# Fitting a nanobody to the helices of an Amycolatopsis capsid protein

A phenylalanine sits on a helix of a minor capsid protein from Amycolatopsis, among leucines, isoleucines and a few polar neighbors. This surface is the target for a 121-residue nanobody.

Target: MADDFDAALDAFDDAIRAGLVRGVQEVTEDLKRESQNLVPYDQGDLSRSAKTSMDTSGPTVQGAVSYDTAYAVRQHEETTWRHQDGRTAKYLATPLRANSGRYQEHIAQAIQTETE

Starting nanobody: QVQLVESGGGLVQAGGSLRLSCAASGFTFGIMIPYWYRQAPGKEREWVAAIIDVVDKARYADSVKGRFTISRDNAKNTVYLQMNSLKPEDTAVYYCNVEVFDIVLGLQSYWGQGTQVTVSA

The predicted pose of the binder on its target:
């Protein structure tokens, strides 16, 4: 935003953003692992297809975990999990919700580290 | 839903002090990075100060270093800007901006309505 020429603000914002990017990346990798723990043991191909990605375009700092199936692709594009059944169909939403506090704290620590 | 309300502005003589407050209402569960900006008549909005809530580390624009102090009170969910040794050049509408990072919603940015500070010679 703003055409701000103050170097101190720019350095501060850069450090904050670096901490956000690193923190989100690290929790996204953890979310992948937690999600894989919920995949049924007989669906190893699905579990092995899990990938992380980051969107840092513009002001965005967002991590994603996706599975290499039609089900996983649609989840990334939708606000709800279609074709989901109970525990096994919510491989991403369930661990994200369960770990959100821990993830927020981790991101805060990453920001702290980058801004020291 | 987070709302920001600024207060504490007013008219003060040069050399005087004011304390601005930015009270956040509504529940927010995220990492908060409060900023203060100001905009003088006919000028672009400029940054004044920022603080990171988790480390209590503050940064200031060169024009206010040593005179202004940003702080916060987590119990009251309020951010302050203590302005000392005020100069006529500090006359502006002061705005509170809070950026909130939430793991589910991403980055959210909130602005207050502004509070007028007028410093007379």
């Amino acid at each position: 935003m703003a055409d701000d020429f103050d170097a101190a603000l720019d350095a501060f914002d850069d450090a904050i953003r670096a901490g956000l990017v690193r923190g989100v990346q690290e929790v996204t990798e953890d979310l992948k692992r937690e999600s894989q723990n919920l995949v049924p043991y007989d669906q190893g191909d699905l579990s092995r297809s899990a990938k992380t990605s980051m969107d840092t375009s513009g002001p965005t700092v967002q991590g994603a975990v996706s599975y290499d199936t039609a089900y996983a692709v649609r989840q990334h594009e939708e606000t709800t999990w279609r074709h989901q059944d109970g525990r096994t169909a919510k491989y991403l939403a369930t661990p994200l919700r369960a770990n959100s506090g821990r993830y927020q704290e981790h991101i805060a620590q990453a920001i702290q580290t980058e801004t020291e | 839903q987070v709302q920001l309300v600024e207060s504490g502005g007013g008219l003060v003589q040069a050399g005087g002090s004011l304390r601005l407050s930015c009270a956040a209402s509504g529940f927010t569960f995220g990492i908060m990075i409060p900023y203060w900006y100001r905009q003088a008549p006919g000028k672009e909005r400029e940054w004044v100060a920022a603080i990171i809530d988790v480390v209590d580390k503050a940064r200031y624009a060169d024009s206010v270093k040593g005179r202004f102090t940003i702080s916060r009170d987590n119990a009251k969910n309020t951010v302050y800007l203590q302005m000392n040794s005020l100069k006529p050049e500090d006359t502006a509408v002061y705005y509170c901006n809070v950026e909130v990072f939430d793991i589910v919603l991403g980055l959210q940015s909130y602005w207050g309505q502004g509070t007028q500070v007028t410093v007379s010679a």

All structures and outcomes here are computed by modelling, not measured. Numbering is sequential along each chain, rather than by an antibody scheme.

Initially, the nanobody's CDR1 and CDR2 loops cover the target's Phe12, Ile16 and Ile111, while CDR3 reaches Leu20, Val24 and Leu96. Each round mutates the template, the best design so far. Mutated residues are always the nanobody's, and the residues they touch are the target's.

## Round 1: K57L and L105T

Lys57 in CDR2 grazes Glu116, while Leu105 in CDR3 has no lasting contact. Does this variant bind more tightly or more loosely?

Prediction: More tightly, so it becomes the template. Leu57 rests against Thr115, and Thr105 stays free. The nanobody's Ile33 and Tyr35 gain contact with Phe12, and its Asp102 hydrogen-bonds to Gln104. Leucine may suit Thr115's methyl group, though either mutation could be responsible.

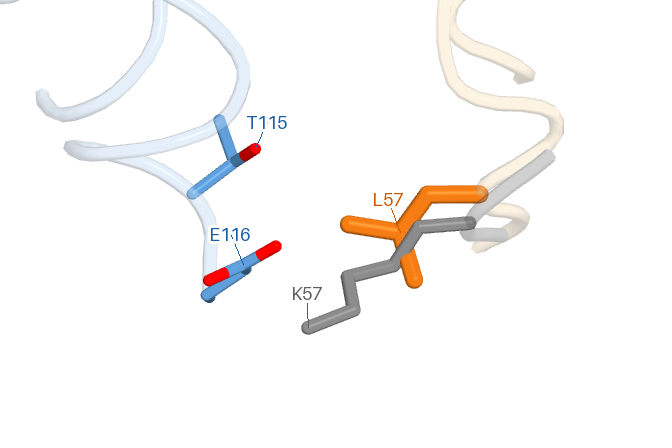
K57L near the target's Thr115 and Glu116, with the old side chain gray, the new one orange and target residues blue. Here and below, any dashes link polar atoms that lie close in one sampled model; the text goes by what most predictions agree on, which may be fewer bonds.

## Round 2: Y35I and R59I

Tyr35 in CDR1 touches Leu9 and Phe12 and hydrogen-bonds to Asp13. Arg59 in CDR2 also meets Phe12. Might this pair weaken binding?

Prediction: Yes, greatly. No reliable complex emerges. Isoleucine cannot supply tyrosine's hydrogen bond, and shortening both residues may uncover Phe12.

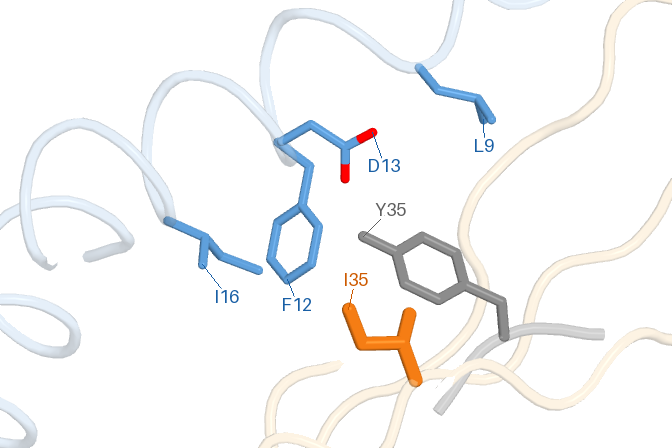
Y35I beside the target's Leu9, Phe12 and Asp13.

## Round 3: D102G and V104I

In CDR3, Asp102 hydrogen-bonds to the target's Gln104, and Val104 brushes Leu96. Is the variant a tighter or looser binder?

Prediction: Far looser, with no dependable placement. Glycine removes the bonding side chain and may slacken the loop, but isoleucine could contribute too.

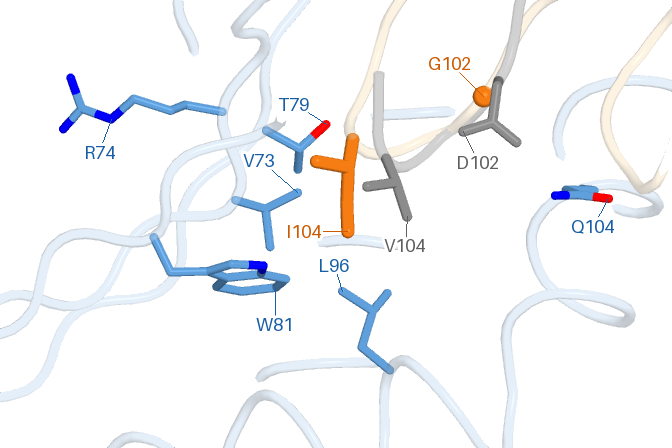
D102G and V104I, with target residues including Leu96 and Gln104.

## Round 4: F29T and F101L

Phe29 in CDR1 skims Gln104, while Phe101 in CDR3 nestles against Leu20, Val24 and Ile107. Would binding be better or worse?

Prediction: Much worse, and the binding position is uncertain. Leucine may underfill that hydrophobic patch, and Phe29 may have been supporting its own loop.

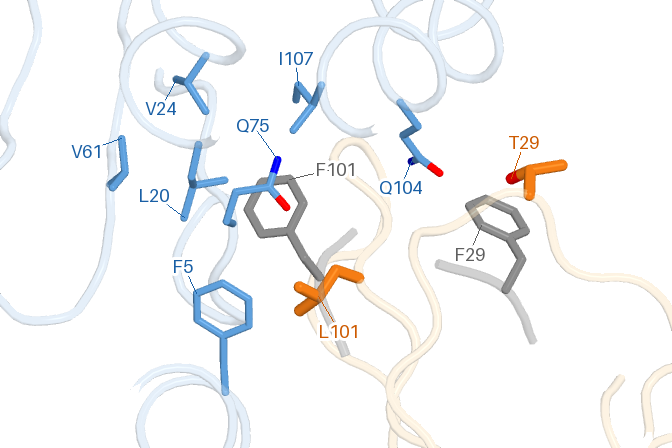
F29T and F101L, with target residues including Leu20, Val24 and Gln104.

## Round 5: L57D and I103A

Leu57 contacts Thr115, and Ile103 in CDR3 lies against Leu96, Tyr103, Gln104 and Ile107. With only these changes, would binding stay the same?

Prediction: No, it would fall sharply. The complex is unresolved. Alanine offers little surface to bury, and aspartate puts charge where leucine packed, so both are plausible causes.

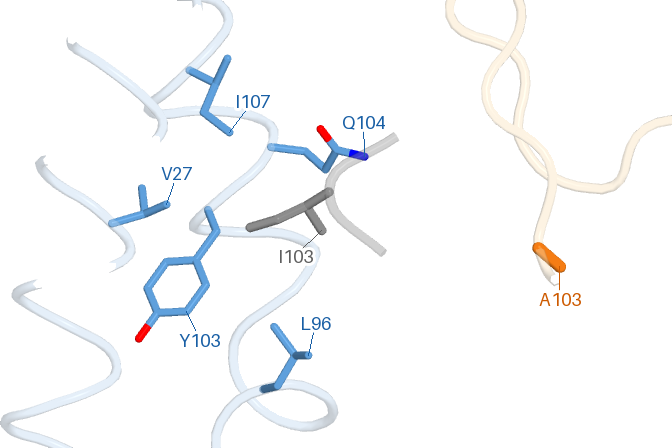
I103A laid onto the template's pose, near the target's Leu96, Tyr103 and Ile107.

## Round 6: F101L and D102E

Phe101 covers Leu20, Val24 and Ile107, while Asp102 bonds to Gln104. Does this variant hold the target more tightly or more loosely?

Prediction: Much more loosely, without a credible pose. Glutamate keeps the charge but lengthens the side chain. F101L's second appearance casts suspicion on losing the ring, without isolating it.

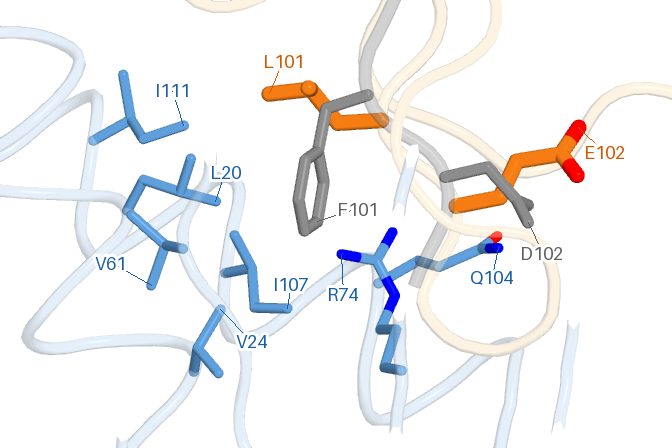
F101L and D102E, with the target's Leu20, Val24, Gln104 and Ile107.

## Round 7: A50K and F101I

Ala50 in CDR2 touches Phe12, and Phe101 occupies the patch around Val24. Should we expect poorer binding?

Prediction: Yes, far poorer. The nanobody finds no convincing position. Lysine may crowd Phe12, and isoleucine, like leucine, lacks phenylalanine's broad face.

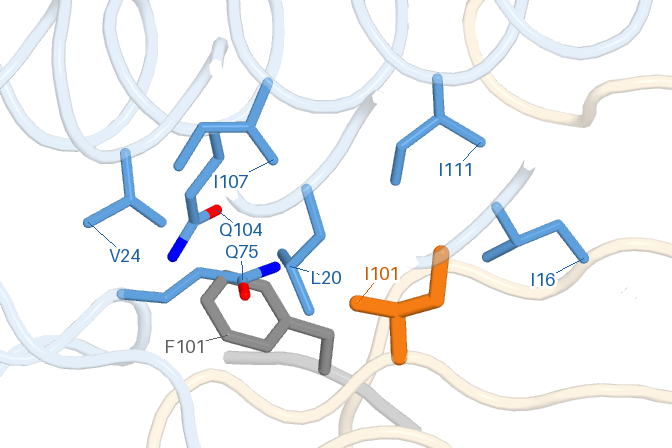
F101I near the target's Leu20, Val24 and Ile107.

## Round 8: I52G and L107E

Ile52 in CDR2 leans on Ile111, and Leu107 in CDR3 just reaches Pro59. Is this binder tighter or looser?

Prediction: Far looser, with its placement unclear. Glycine probably leaves a gap over Ile111, while glutamate brings charge to a previously nonpolar position.

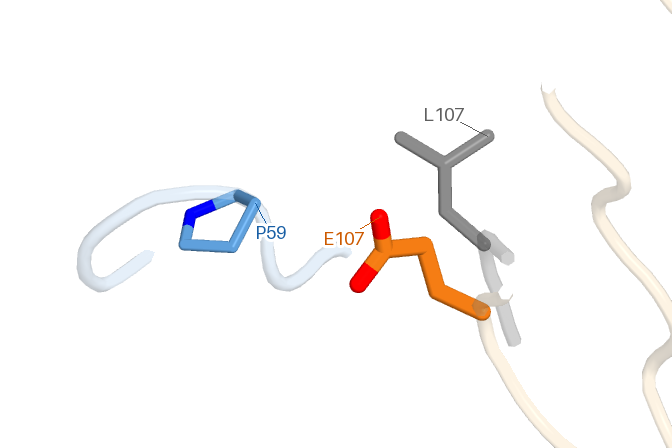
L107E laid onto the template's pose, near the target's Pro59.

## Round 9: F29L and G30L

Phe29 and Gly30 in CDR1 make only glancing contact with Gln104. Would two leucines bind better or worse?

Prediction: Much worse, with no trustworthy complex. Such faint contacts don't explain the drop; the loop's shape may be disturbed.

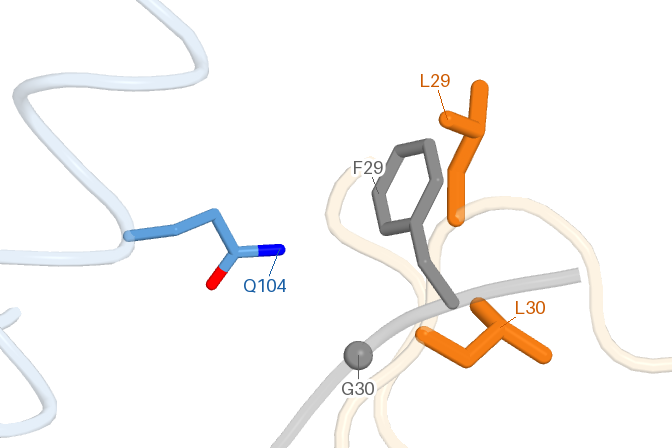
F29L and G30L laid onto the template's pose, beside the target's Gln104.

## Round 10: Y35T and D102N

Tyr35 hydrogen-bonds to Asp13, and Asp102 to Gln104. Would binding be unchanged by these polar replacements?

Prediction: No, it would drop steeply, leaving no settled pose. Both can form hydrogen bonds, but threonine is probably too short to reach Asp13.

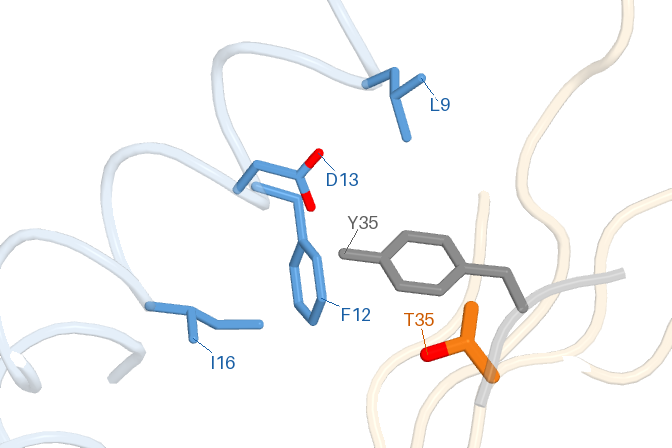
Y35T near the target's Leu9, Phe12 and Asp13.

## Round 11: V54L and D102Y

Val54 in CDR2 sits against Ala108, and Asp102 bonds to Gln104. Do larger side chains bind more tightly or more loosely?

Prediction: Far more loosely, and the docking is unreliable. Either might be too bulky for its place.

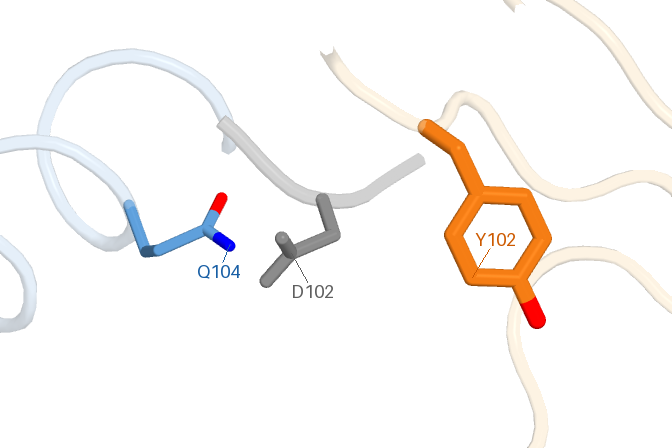
D102Y laid onto the template's pose, beside the target's Gln104.

## Round 12: I52L and D53M

Ile52 contacts Ile111, while its CDR2 neighbor Asp53 has no steady partner. Might this variant bind more poorly?

Prediction: No, it should bind better, and it becomes the template. Leu52 keeps the Ile111 contact, and Met53 has no stable partner either. The target's Gln104 trades its hydrogen bond with Asp102 for bonds to the backbone of the nanobody's Phe101 and Ile103. CDR3 may be seated better, though how the CDR2 mutations achieve this is unclear.

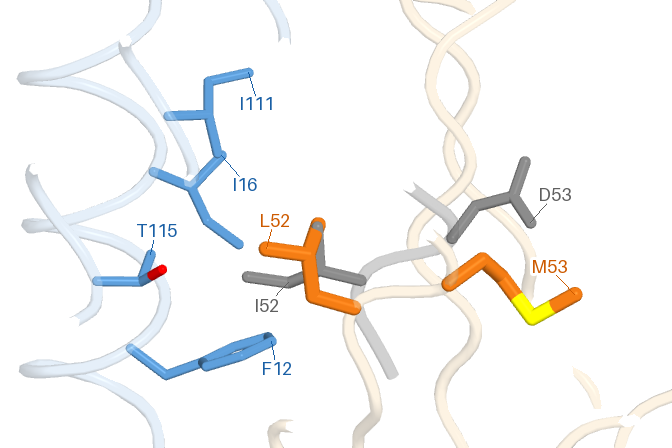
I52L and D53M, with the target's Phe12, Ile16, Ile111 and Thr115.

## Round 13: V55S and V104L

Val55 in CDR2 touches Gln112, and the nanobody's Val104 now lacks a consistent contact. Is the variant tighter or looser?

Prediction: Tighter, and both mutations carry forward. Ser55 stays against Gln112, while Leu104 reaches Leu96. Serine may suit its polar neighbor, and leucine may add hydrophobic burial.

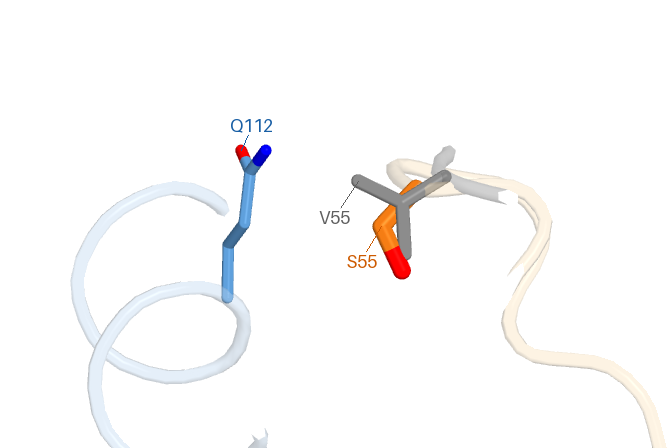
V55S beside the target's Gln112.

## Round 14: Y35W and L52W

Tyr35 meets Leu9, Phe12 and Asp13, while Leu52 touches Phe12, Ile111 and Thr115. Would tryptophans bind better or worse?

Prediction: Much worse, with no clear binding arrangement. Two large rings probably overcrowd Phe12, and tyrosine's hydroxyl is gone.

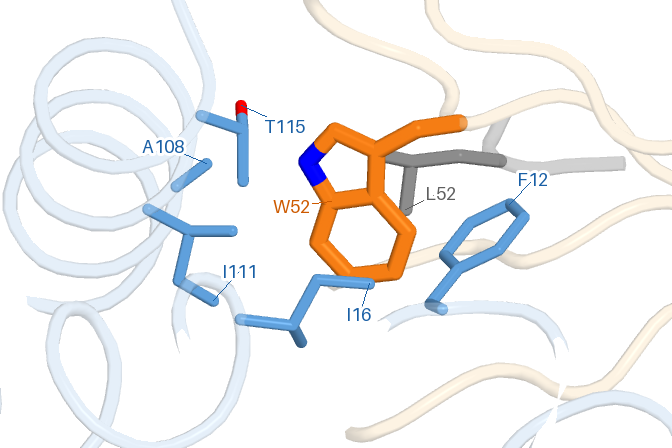
L52W among the target's Phe12, Ile111 and Thr115.

## Round 15: G30S and L57F

Gly30 grazes Gln104, and Leu57 now contacts Phe12 and Thr115. Would binding remain the same with this pair?

Prediction: No, it would increase, giving a new template. Phe57 keeps both contacts and adds Ala15, while Ser30 brushes Gln104 and Ala108. The nanobody's Leu104 gains Ser100, though its Leu52 loses Phe12 and its Ile103 loses Tyr103. The ring's wider coverage may explain the gain, but serine could share the credit.

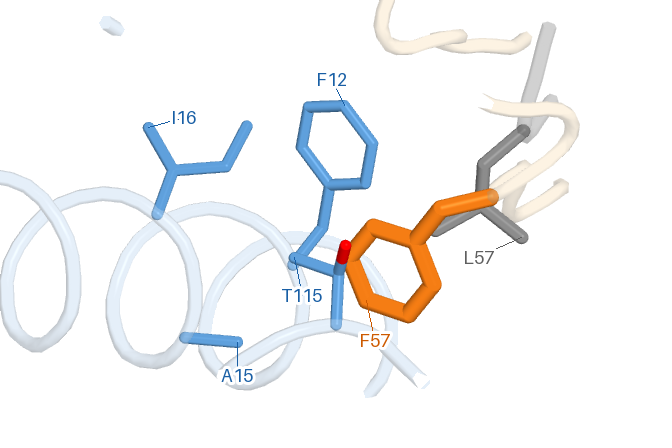
L57F beside the target's Phe12, Ala15 and Thr115.

## Round 16: I31P and L107F

Ile31 in CDR1 rests on Ile107, Ala108 and Ile111. The nanobody's Leu107 now touches Thr60 and makes a backbone hydrogen bond to it. Does binding tighten or loosen?

Prediction: It loosens greatly. The pose shifts, Pro31 retains only Ala108, and Phe107 leaves Thr60 to skim Leu20. The nanobody's Phe29 gains Gln104 and its Leu52 gains Ile16, apparently too little compensation.

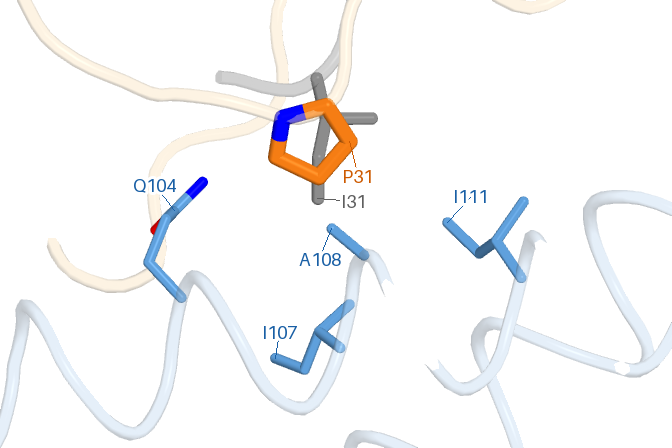
I31P near the target's Ile107, Ala108 and Ile111.

## Round 17: I51Y and T105S

Ile51 in CDR2 only brushes Phe12, and Thr105 has no regular partner. Is poorer binding expected?

Prediction: Yes, much poorer, with no reliable pose. The contacts offer little explanation. Position 51 usually faces into a nanobody's core, where tyrosine may not fit.

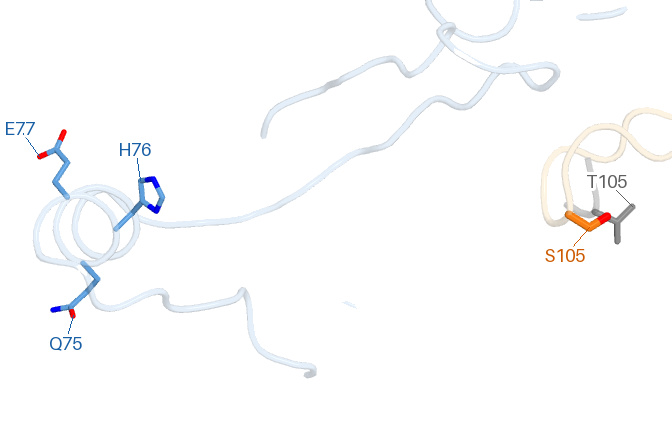
T105S, with the target's Gln75, His76 and Glu77.

## Round 18: I31T and Y35L

Ile31 covers Ile107, Ala108 and Ile111, while Tyr35 touches Leu9 and Phe12 and bonds to Asp13. Is this variant tighter or looser?

Prediction: Far looser. Thr31 hydrogen-bonds to Gln104 but loses Ile111, Leu35 has no lasting contact, and the bond to Thr60 disappears. The nanobody's Val54 gains Gln112 and its Ile103 regains Tyr103, but the losses seem to dominate.

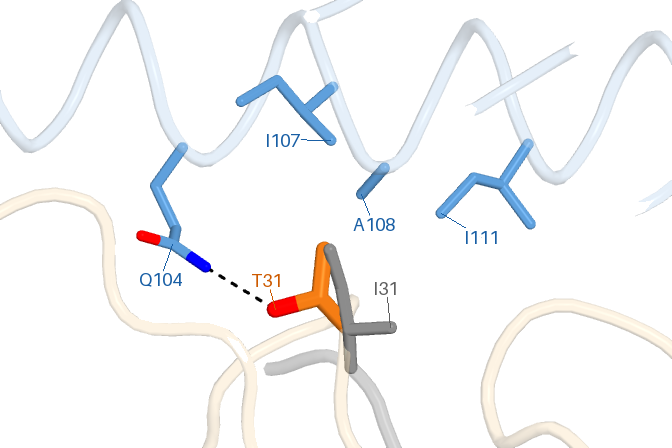
I31T beside the target's Gln104, Ile107, Ala108 and Ile111.

## Round 19: Y35V and L107S

Tyr35 hydrogen-bonds to Asp13, and the backbone of Leu107 to Thr60. Would smaller residues bind better or worse?

Prediction: Much worse. Val35 makes no steady contact, Ser107 moves to Phe5, and the nanobody's Ile103 loses Ile107. Its Ser55 bonds to Thr115 and its Val54 meets Gln112, which apparently cannot replace the lost anchors.

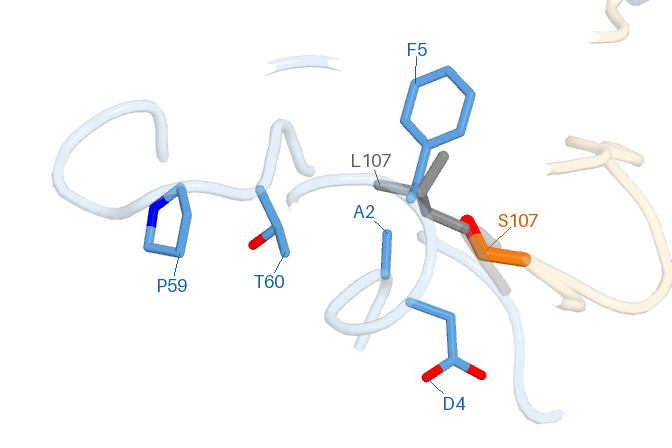
L107S, with target residues including Phe5, Pro59 and Thr60.

## What this target wants

The best design comes from round 15 and carries G30S, I52L, D53M, V55S, K57F, V104L and L105T. It is predicted to bind far better than the start, with moderate confidence in the interface.

Final nanobody: QVQLVESGGGLVQAGGSLRLSCAASGFTFSIMIPYWYRQAPGKEREWVAAILMVSDFARYADSVKGRFTISRDNAKNTVYLQMNSLKPEDTAVYYCNVEVFDILTGLQSYWGQGTQVTVSA

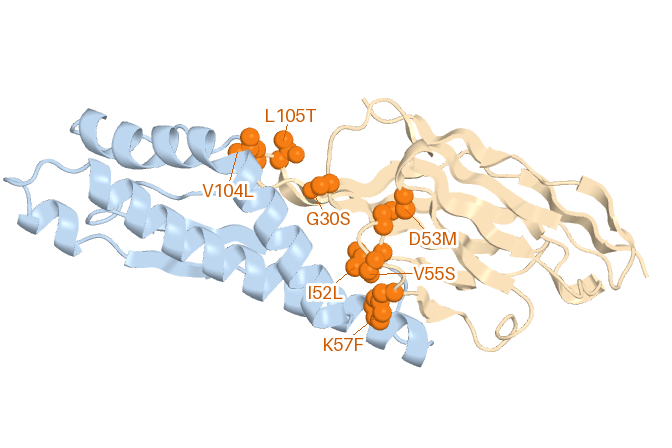
The final complex, with the target pale blue, the nanobody pale orange and side chains that differ from the start as orange spheres.

Mutations came in pairs, so individual preferences remain inferences. The predictions favor surrounding the target's Phe12 with the nanobody's Ile33, Tyr35, Ala50, Phe57 and Arg59, with framework Trp47 covering nearby Ala8 and Leu9. Tyrosine seems especially suited to position 35, combining a ring with a hydroxyl that reaches Asp13.

The target's Ile111 appears to want medium-sized hydrophobic partners, the nanobody's Ile31 and Leu52. In CDR3, the predictions favor Phe101 against Leu20 and Val24, Ile103 against Ile107, and Leu104 against Leu96. Backbone hydrogen bonds to the target's Gln104 and Thr60 complete the interface, and a small polar residue fits at nanobody position 55.

They disfavor variants that shrink these hydrophobic anchors, put tryptophans at 35 and 52, or add charge at 50, 57 or 107. Replacing Phe29, Ile51 or Asp102 also accompanies large predicted losses, so even residues with little target contact deserve care.